# Fitting a minibinder to the loops of a STAS-like domain

A surface rich in glycine, proline and serine gives a binder few large side chains to grip. It offers backbone groups, small hydroxyls and proline rings, all of which need a well-placed partner. That is the problem at this arginine-flanked site on a STAS-like domain-containing protein from Bacteroidales.

Target sequence: MDKFTIMEQIRIKVLDFTENPGPRYIRQDKIGESNSGEAFYLQTLNEAFSQAYKENKQLVLELDGVSGYPSSFLDEAIGELVFDFTLEIVEKYLDFDTHMYKRRVAQVKEETYPQWEERRKNNDTVVHSSGISGNIYHINGDGKLDIMPIL

Starting minibinder, 93 residues: SDERDRGEGNLTEEERRQWVRDIVHQRLARRLREVGVPQEESVELQDRFDDLSNARSFALLRRFGPGDLRNIDAYYRLFEEDENLREFVERLR

Predicted structure:
């Protein structure tokens, strides 16, 4: 190939998950609502990112259309992604598409990325809200994409 | 006994401030959309909310008991009790 290869894209919208992004954890949501960063990661972002990684495609996260972003929403969702996949892989495969929320993207890159990579390197524990079932993808100790139960 | 308040009392003060700030922010964003504020202006007001810090939310948090921290409707009142946020919304009209 005599020129750079352009990576194919998978696109997802936060708007398809919620119109009104909320707090960090599921247990902090209003009863009967699902607007938290934790819920977004576990229900949507983890699987979409793992698919992009498997297929060697870029995942583009569209941020526009929602009412707004409390600061903890993206910190939790993207932070857990960094924790499960490493910062190196997240930076290679994740991109953001936004006109209205560039300040939130800057905050993610300047604060969420380094803080959660440090947490990952220190082998800290990510604790999820109770009562959640299902599986998530992660990079295991052998550097391979693997699946594990949410507990 | 103090450590027995697992659903409410396990949060550090910083975690409680963050939680309150997130809920107030979420309510502000929702209300601005409900009243028809154009999204660009809404985001500018939300950025001003971020810049004002959560110090007032922390002071208001001390007026609620432990059970109130789990009551989402009590957090919605933080928006209505904060004169600066109310003033910002009204100036957009």
């Amino acid at each position: 190939m005599d020129k750079f290869t352009i990576m194919e894209q998978i696109r997802i919208k936060v708007l398809d998950f919620t119109e009104n992004p909320g707090p960090r954890y599921i247990r902090q949501d209003k009863i009967g609502e699902s607007n938290s960063g934790e819920a977004f990661y576990l229900q949507t972002l983890n699987e979409a990112f793992s698919q992009a990684y498997k297929e060697n495609k870029q995942l583009v996260l569209e941020l526009d259309g929602v009412s707004g972003y409390p600061s903890s929403f993206l910190d939790e969702a993207i932070g857990e992604l960094v924790f499960d996949f490493t910062l190196e892989i997240v930076e290679k495969y994740l991109d953001f598409d936004t006109h209205m929320y560039k300040r939130r993207v800057a905050q993610v890159k300047e604060e969420t990325y380094p803080q959660w990579e440090e947490r990952r390197k220190n082998n800290d524990t990510v604790v999820h809200s109770s009562g959640i079932s299902g599986n998530i993808y992660h990079i295991n100790g052998d550097g391979k994409l693997d699946i594990m139960p949410i507990l | 006994s103090d450590e027995r308040d697992r659903g409410e009392g396990n949060l550090t003060e910083e975690e409680r401030r963050q939680w309150v700030r997130d809920i107030v922010h979420q309510r502000l964003a929702r209300r601005l959309r409900e009243v028809g504020v154009p999204q660009e202006e809404s985001v500018e007001l939300q950025d001003r909310f971020d810049d004002l810090s959560n110090a007032r939310s922390f002071a208001l948090l001390r007026r609620f008991g432990p059970g109130d921290l789990r009551n989402i409707d009590a957090y919605y009142r933080l928006f209505e009790e904060d004169e600066n946020l109310r003033e910002f919304v009204e100036r957009l009209r």

Every structure and outcome here is computed, with no experimental confirmation. Each design modifies the running best, and residues belong to the binder unless labelled as the target's.

## Helix 4 and the adjoining loop

The first design combines Y76P and E81T. In silico, its affinity improves over the start, making it the running best. Neither position holds a steady target contact before or after. Elsewhere, Q26 settles against target N20 and Q39 against target M100, while Q18 loses a hydrogen bond to target S72. The benefit may be indirect, and neither substitution can claim it alone.

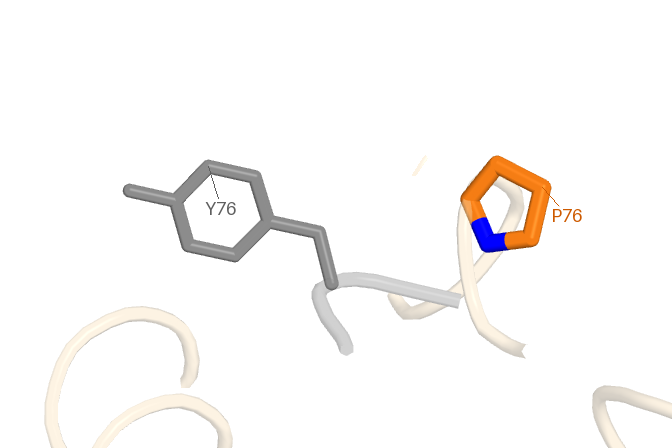
Y76P, with the old binder overlaid on the new pose and no target residue near enough to draw; close-ups show old side chains in gray, new ones in orange and target residues in blue. These views use one predicted model apiece and draw its polar contacts as dashes; the text follows the consensus of the predictions, so the two can differ.

## Helix 1 and the target's prolines

Carrying L11V, D22T and A29E, the binder is predicted to interact far more weakly, and the design is dropped. In the running best, L11 grazes the target, A29 rests on target S67, and D22 lies against target P23 and P70 while hydrogen bonding to target S72. Threonine lacks aspartate's charge and glutamate needs more room than alanine, but the variant has no reliable pose to support either explanation.

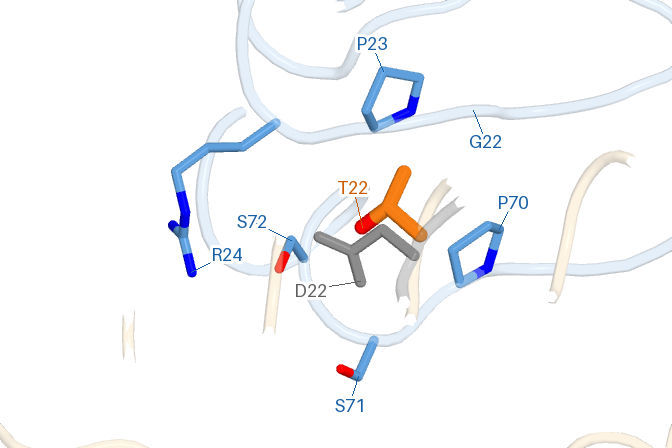
D22T overlaid on the earlier pose, near target P23, P70 and S72.

With E8Q and Q18I, predicted binding stays put. Loop position 8 skims the target either way. Isoleucine gives up the hydrogen bond from Q18 to target S71, suggesting that this bond is dispensable. Ties are not carried forward.

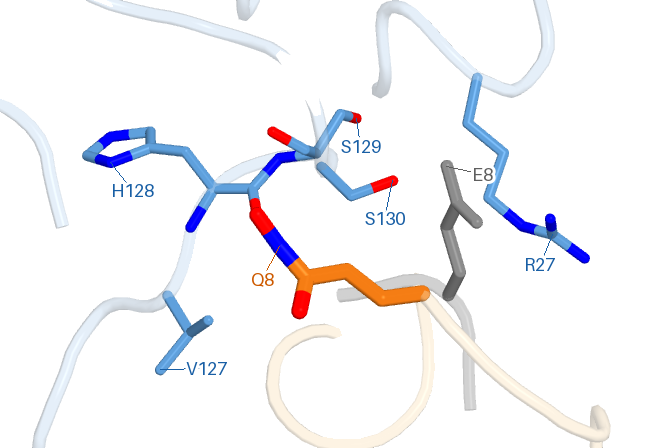
E8Q beside target R27, V127 and S129.

## Around the target's S67 loop

Per the model, R33I with Q46M probably does not alter affinity. R33 in helix 1 hydrogen bonds to the backbone of target G65 and V66, and Q46 in helix 2 to that of target S67. The nonpolar replacements lose these bonds. New links, from H25 to the target's Y69 backbone and from D47 to target R104, may compensate.

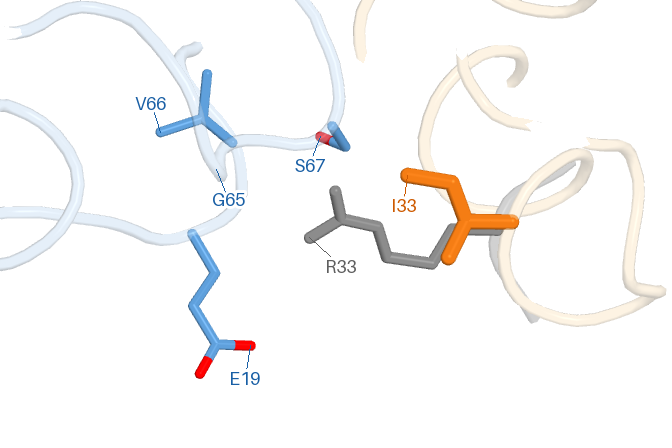
R33I beside target G65, V66 and S67.

The computed affinity of the D5R and Q39E variant is on par with the running best. Position 5 loses only a glancing contact. In helix 2, glutamate still leans on target M100 but loses glutamine's hydrogen bonds to target Y101 and the target's V66 and S67 backbone. A carboxylate cannot donate hydrogen bonds as an amide does, yet this apparently costs little.

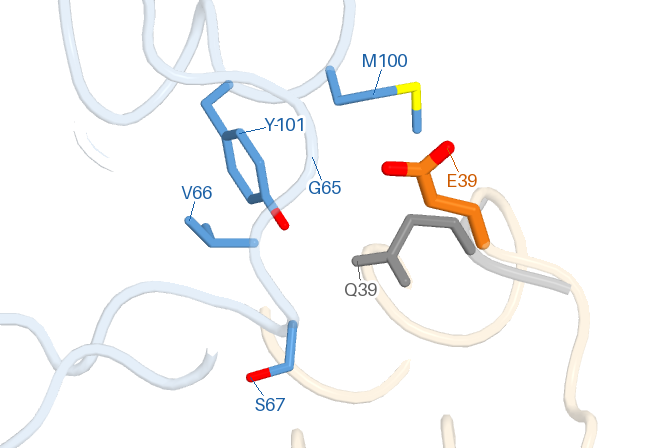
Q39E among target V66, S67, M100 and Y101.

Carrying R6A and R33D, the binder forms a modelled interaction that matches the running best. The light contacts of loop residue R6 disappear, the short aspartate only brushes target S67, and the pose shifts. Even charge reversal at position 33 seems tolerable.

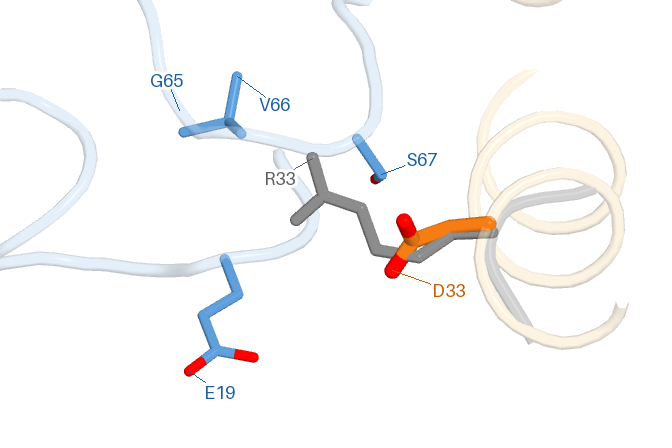
R33D near target E19, G65, V66 and S67.

## The flanks of the site

Next come E14R, A74E and P76R, and predicted binding goes up. All three join E81T in the running best. Positions 14 and 74 make no lasting target contact before or after. Unlike proline, R76 reaches from helix 4 to hydrogen bond with the backbone of target Q28 and lie against target K30. Arginine's length and hydrogen-bond donors plausibly explain the gain, although no design isolates it.

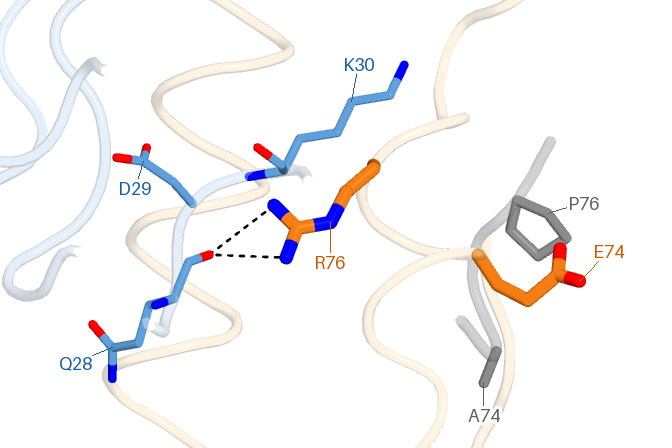
P76R and A74E, with the old binder overlaid on the new pose, alongside target Q28, D29 and K30.

The model suggests that R4V, H25I and D50H together leave affinity about the same. Position 4 loses faint contacts, and I25 keeps target P70 but lets go of target Y69. In helix 2, H50 trades a salt bridge with target R104 for a hydrogen bond to the target's Y69 backbone and packing against target P70, S71 and R104. Gains and losses may cancel.

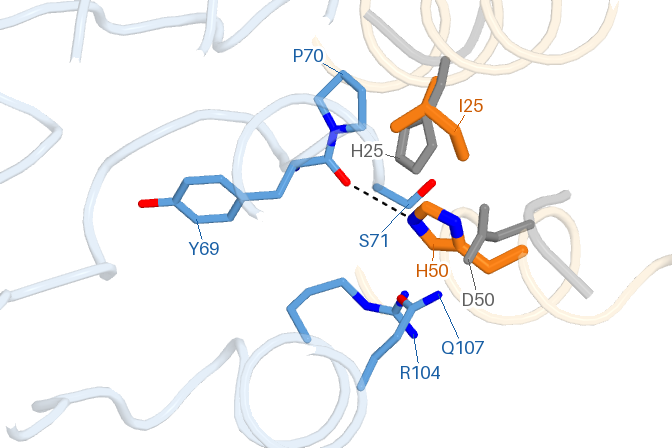
D50H and H25I around target Y69, P70, S71 and R104.

## The N-terminal loop and helix 2

In silico, the R4Q and D5V variant's affinity is level with the running best. R4 only skims target R27 and V127, and neither replacement engages the target, so these loop charges seem to matter little.

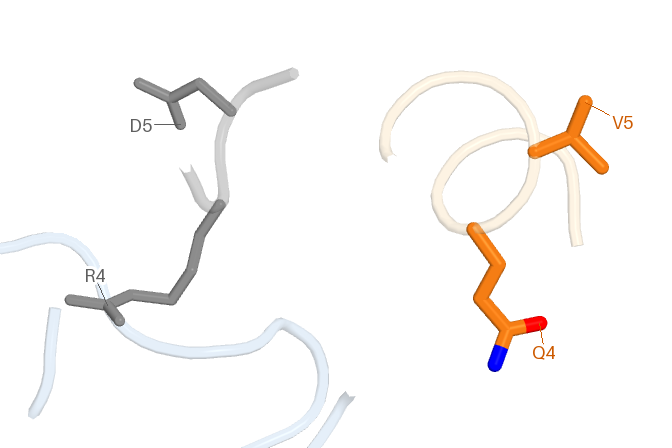
R4Q and D5V, with the old binder overlaid on the new pose and no target residue within drawing range.

With R4W, V43Y and Q46H, the predicted interaction is weaker, and the design is set aside. W4 finds no stable contact, and Y43 sits against target Y101 as valine did. Positions 46 and 39 both lose hydrogen bonds to the target's S67 backbone. Those bonds also vanish in the tied design containing Q46M, so the bulk of the new rings may be the better explanation.

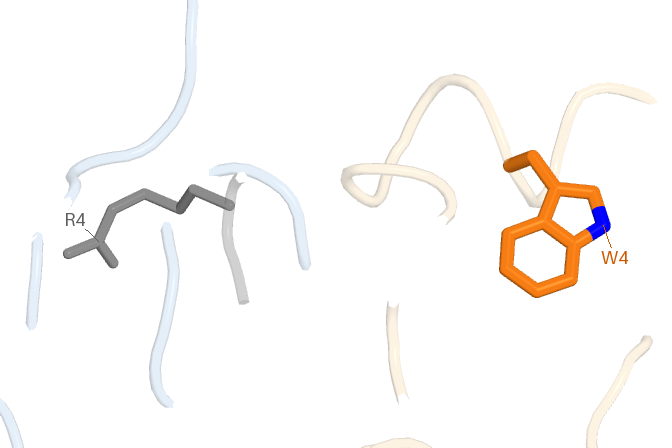
R4W, with the old binder overlaid on the new pose and no target residue close enough to show.

## Along helix 1

For D22N, E40M and R76N, computed binding falls sharply, and the running best stands. No dependable pose emerges. Asparagine resembles D22 in shape but lacks its charge, which could weaken the hydrogen bond to target S72. However, the design also replaces E40, which rests on target M100, and R76, which reaches target Q28, so the cause remains open.

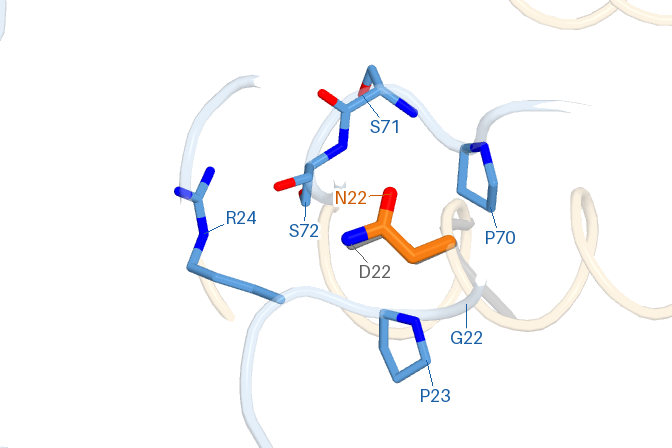
D22N overlaid on the earlier pose, beside target P23, P70 and S72.

Per the model, R30V with R33G probably makes no difference to affinity. Valine still touches target N20 but loses arginine's hydrogen bond to it and the salt bridge to target E33. Glycine gives up the contacts at position 33. Such polar pairings may earn little because water competes for the same groups.

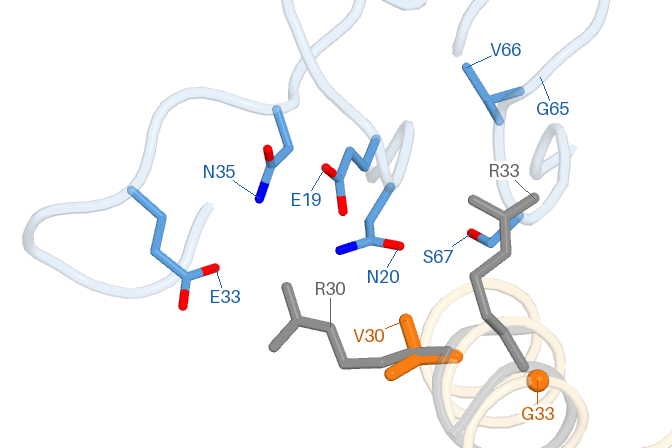
R30V and R33G near target N20, E33, V66 and S67.

The D2R, R30K and R33F variant has about the same computed affinity as the running best. Position 2 stays unengaged, lysine retains only packing against target N20, and phenylalanine grazes target S67. Both original arginines again look replaceable.

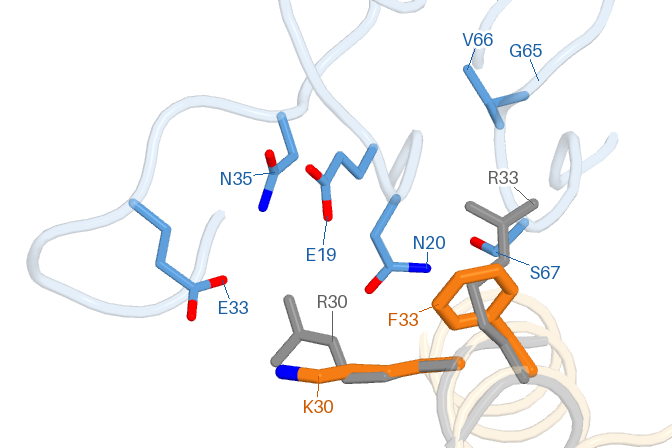
R30K and R33F near target N20, E33 and S67.

Carrying D22L and A29K, the binder is expected to bind far more weakly, and neither is kept. Leucine preserves the packing against target P23 and P70 but cannot hydrogen bond to target S72. K29 adds hydrogen bonds to target N20, P21, S67 and G68, while Q18, I23 and H25 lose contacts and R30 approaches the like-charged target K30. Either substitution could be unseating helix 1.

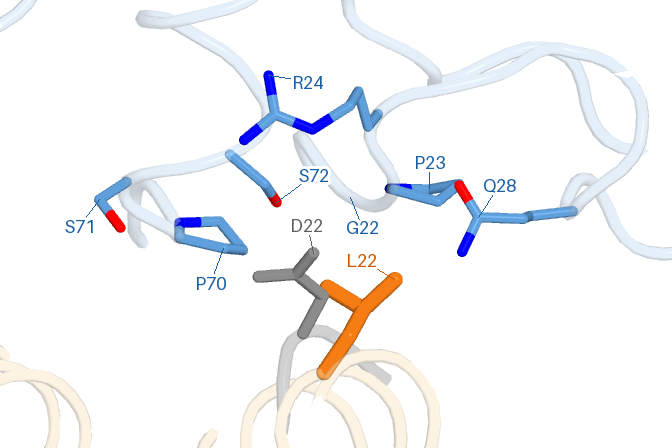
D22L among target P23, P70, S71 and S72.

With E3Q and A29R, predicted binding goes down, so the running best stays. Position 3 has no steady contact either way, which points toward position 29. Arginine hydrogen bonds to target S67 and the target's P21 and G68 backbone, but I23 leaves target P23 and Q26 loses its hydrogen bonds to target N20. A long side chain here seems to gain contacts at its neighbours' expense.

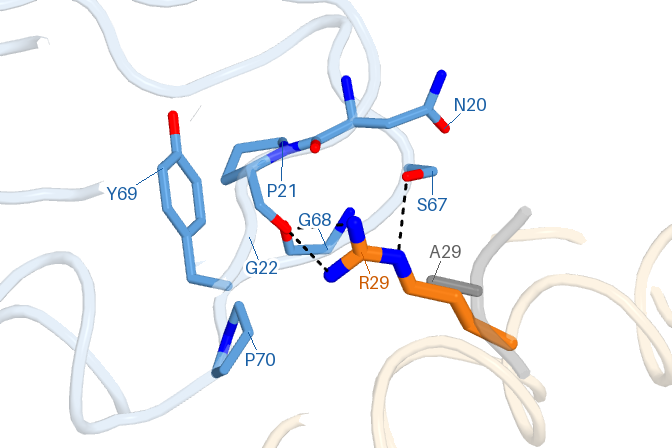
A29R among target N20, P21, S67 and G68.

## The target's basic helix

The model indicates that R4Q with D50Q probably leaves affinity unchanged. Position 4 sheds its faint contacts. Q50 replaces the salt bridge with hydrogen bonds to target R104 and Q107 and rests against target S71, so a neutral polar group appears adequate.

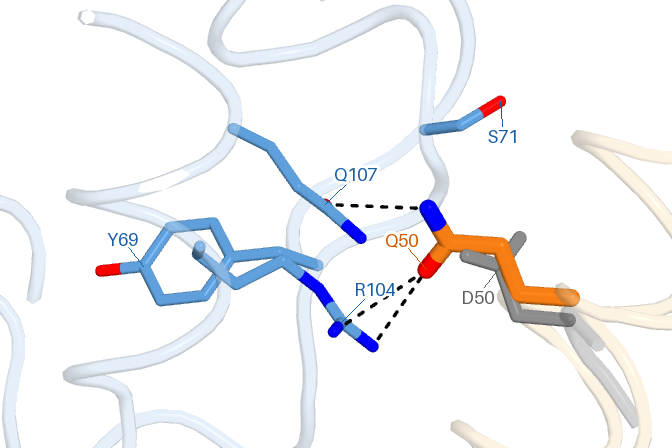
D50Q beside target S71, R104 and Q107.

## What this target wants

The overall best is the seventh design, which differs from the start by E14R, A74E, Y76R and E81T. Its predicted binding is far better than the start's, and its interface is modelled with confidence.

Final sequence: SDERDRGEGNLTERERRQWVRDIVHQRLARRLREVGVPQEESVELQDRFDDLSNARSFALLRRFGPGDLRNIDEYRRLFETDENLREFVERLR

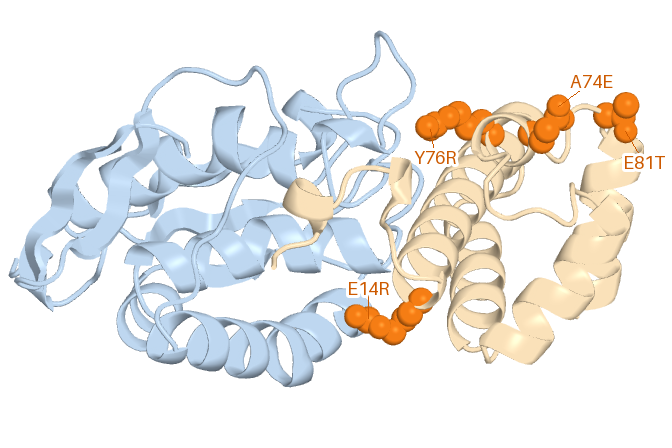
The final complex, with the target pale blue, the binder pale orange and side chains that differ from the start as orange spheres.

The predictions favor helix 1 seated closely against the target's loops, with aspartate at 22 for target P23, P70 and S72, and a small alanine at 29 against target S67. I23, H25 and Q26 line the same face. Every design that replaces D22 or A29 fares worse, though always alongside other substitutions.

The favored helix 2 keeps a compact V43 and Q46, with D47 and D51 pairing with the target's arginines. From helix 4, arginine at 76 extends the interface to target Q28 and K30. Positions 18, 30, 33, 39 and 50 tolerate the replacements tried, despite losing polar contacts.

The predictions argue against removing the carboxylate at 22, putting long charged side chains at 29 and, more tentatively, placing rings at both 43 and 46.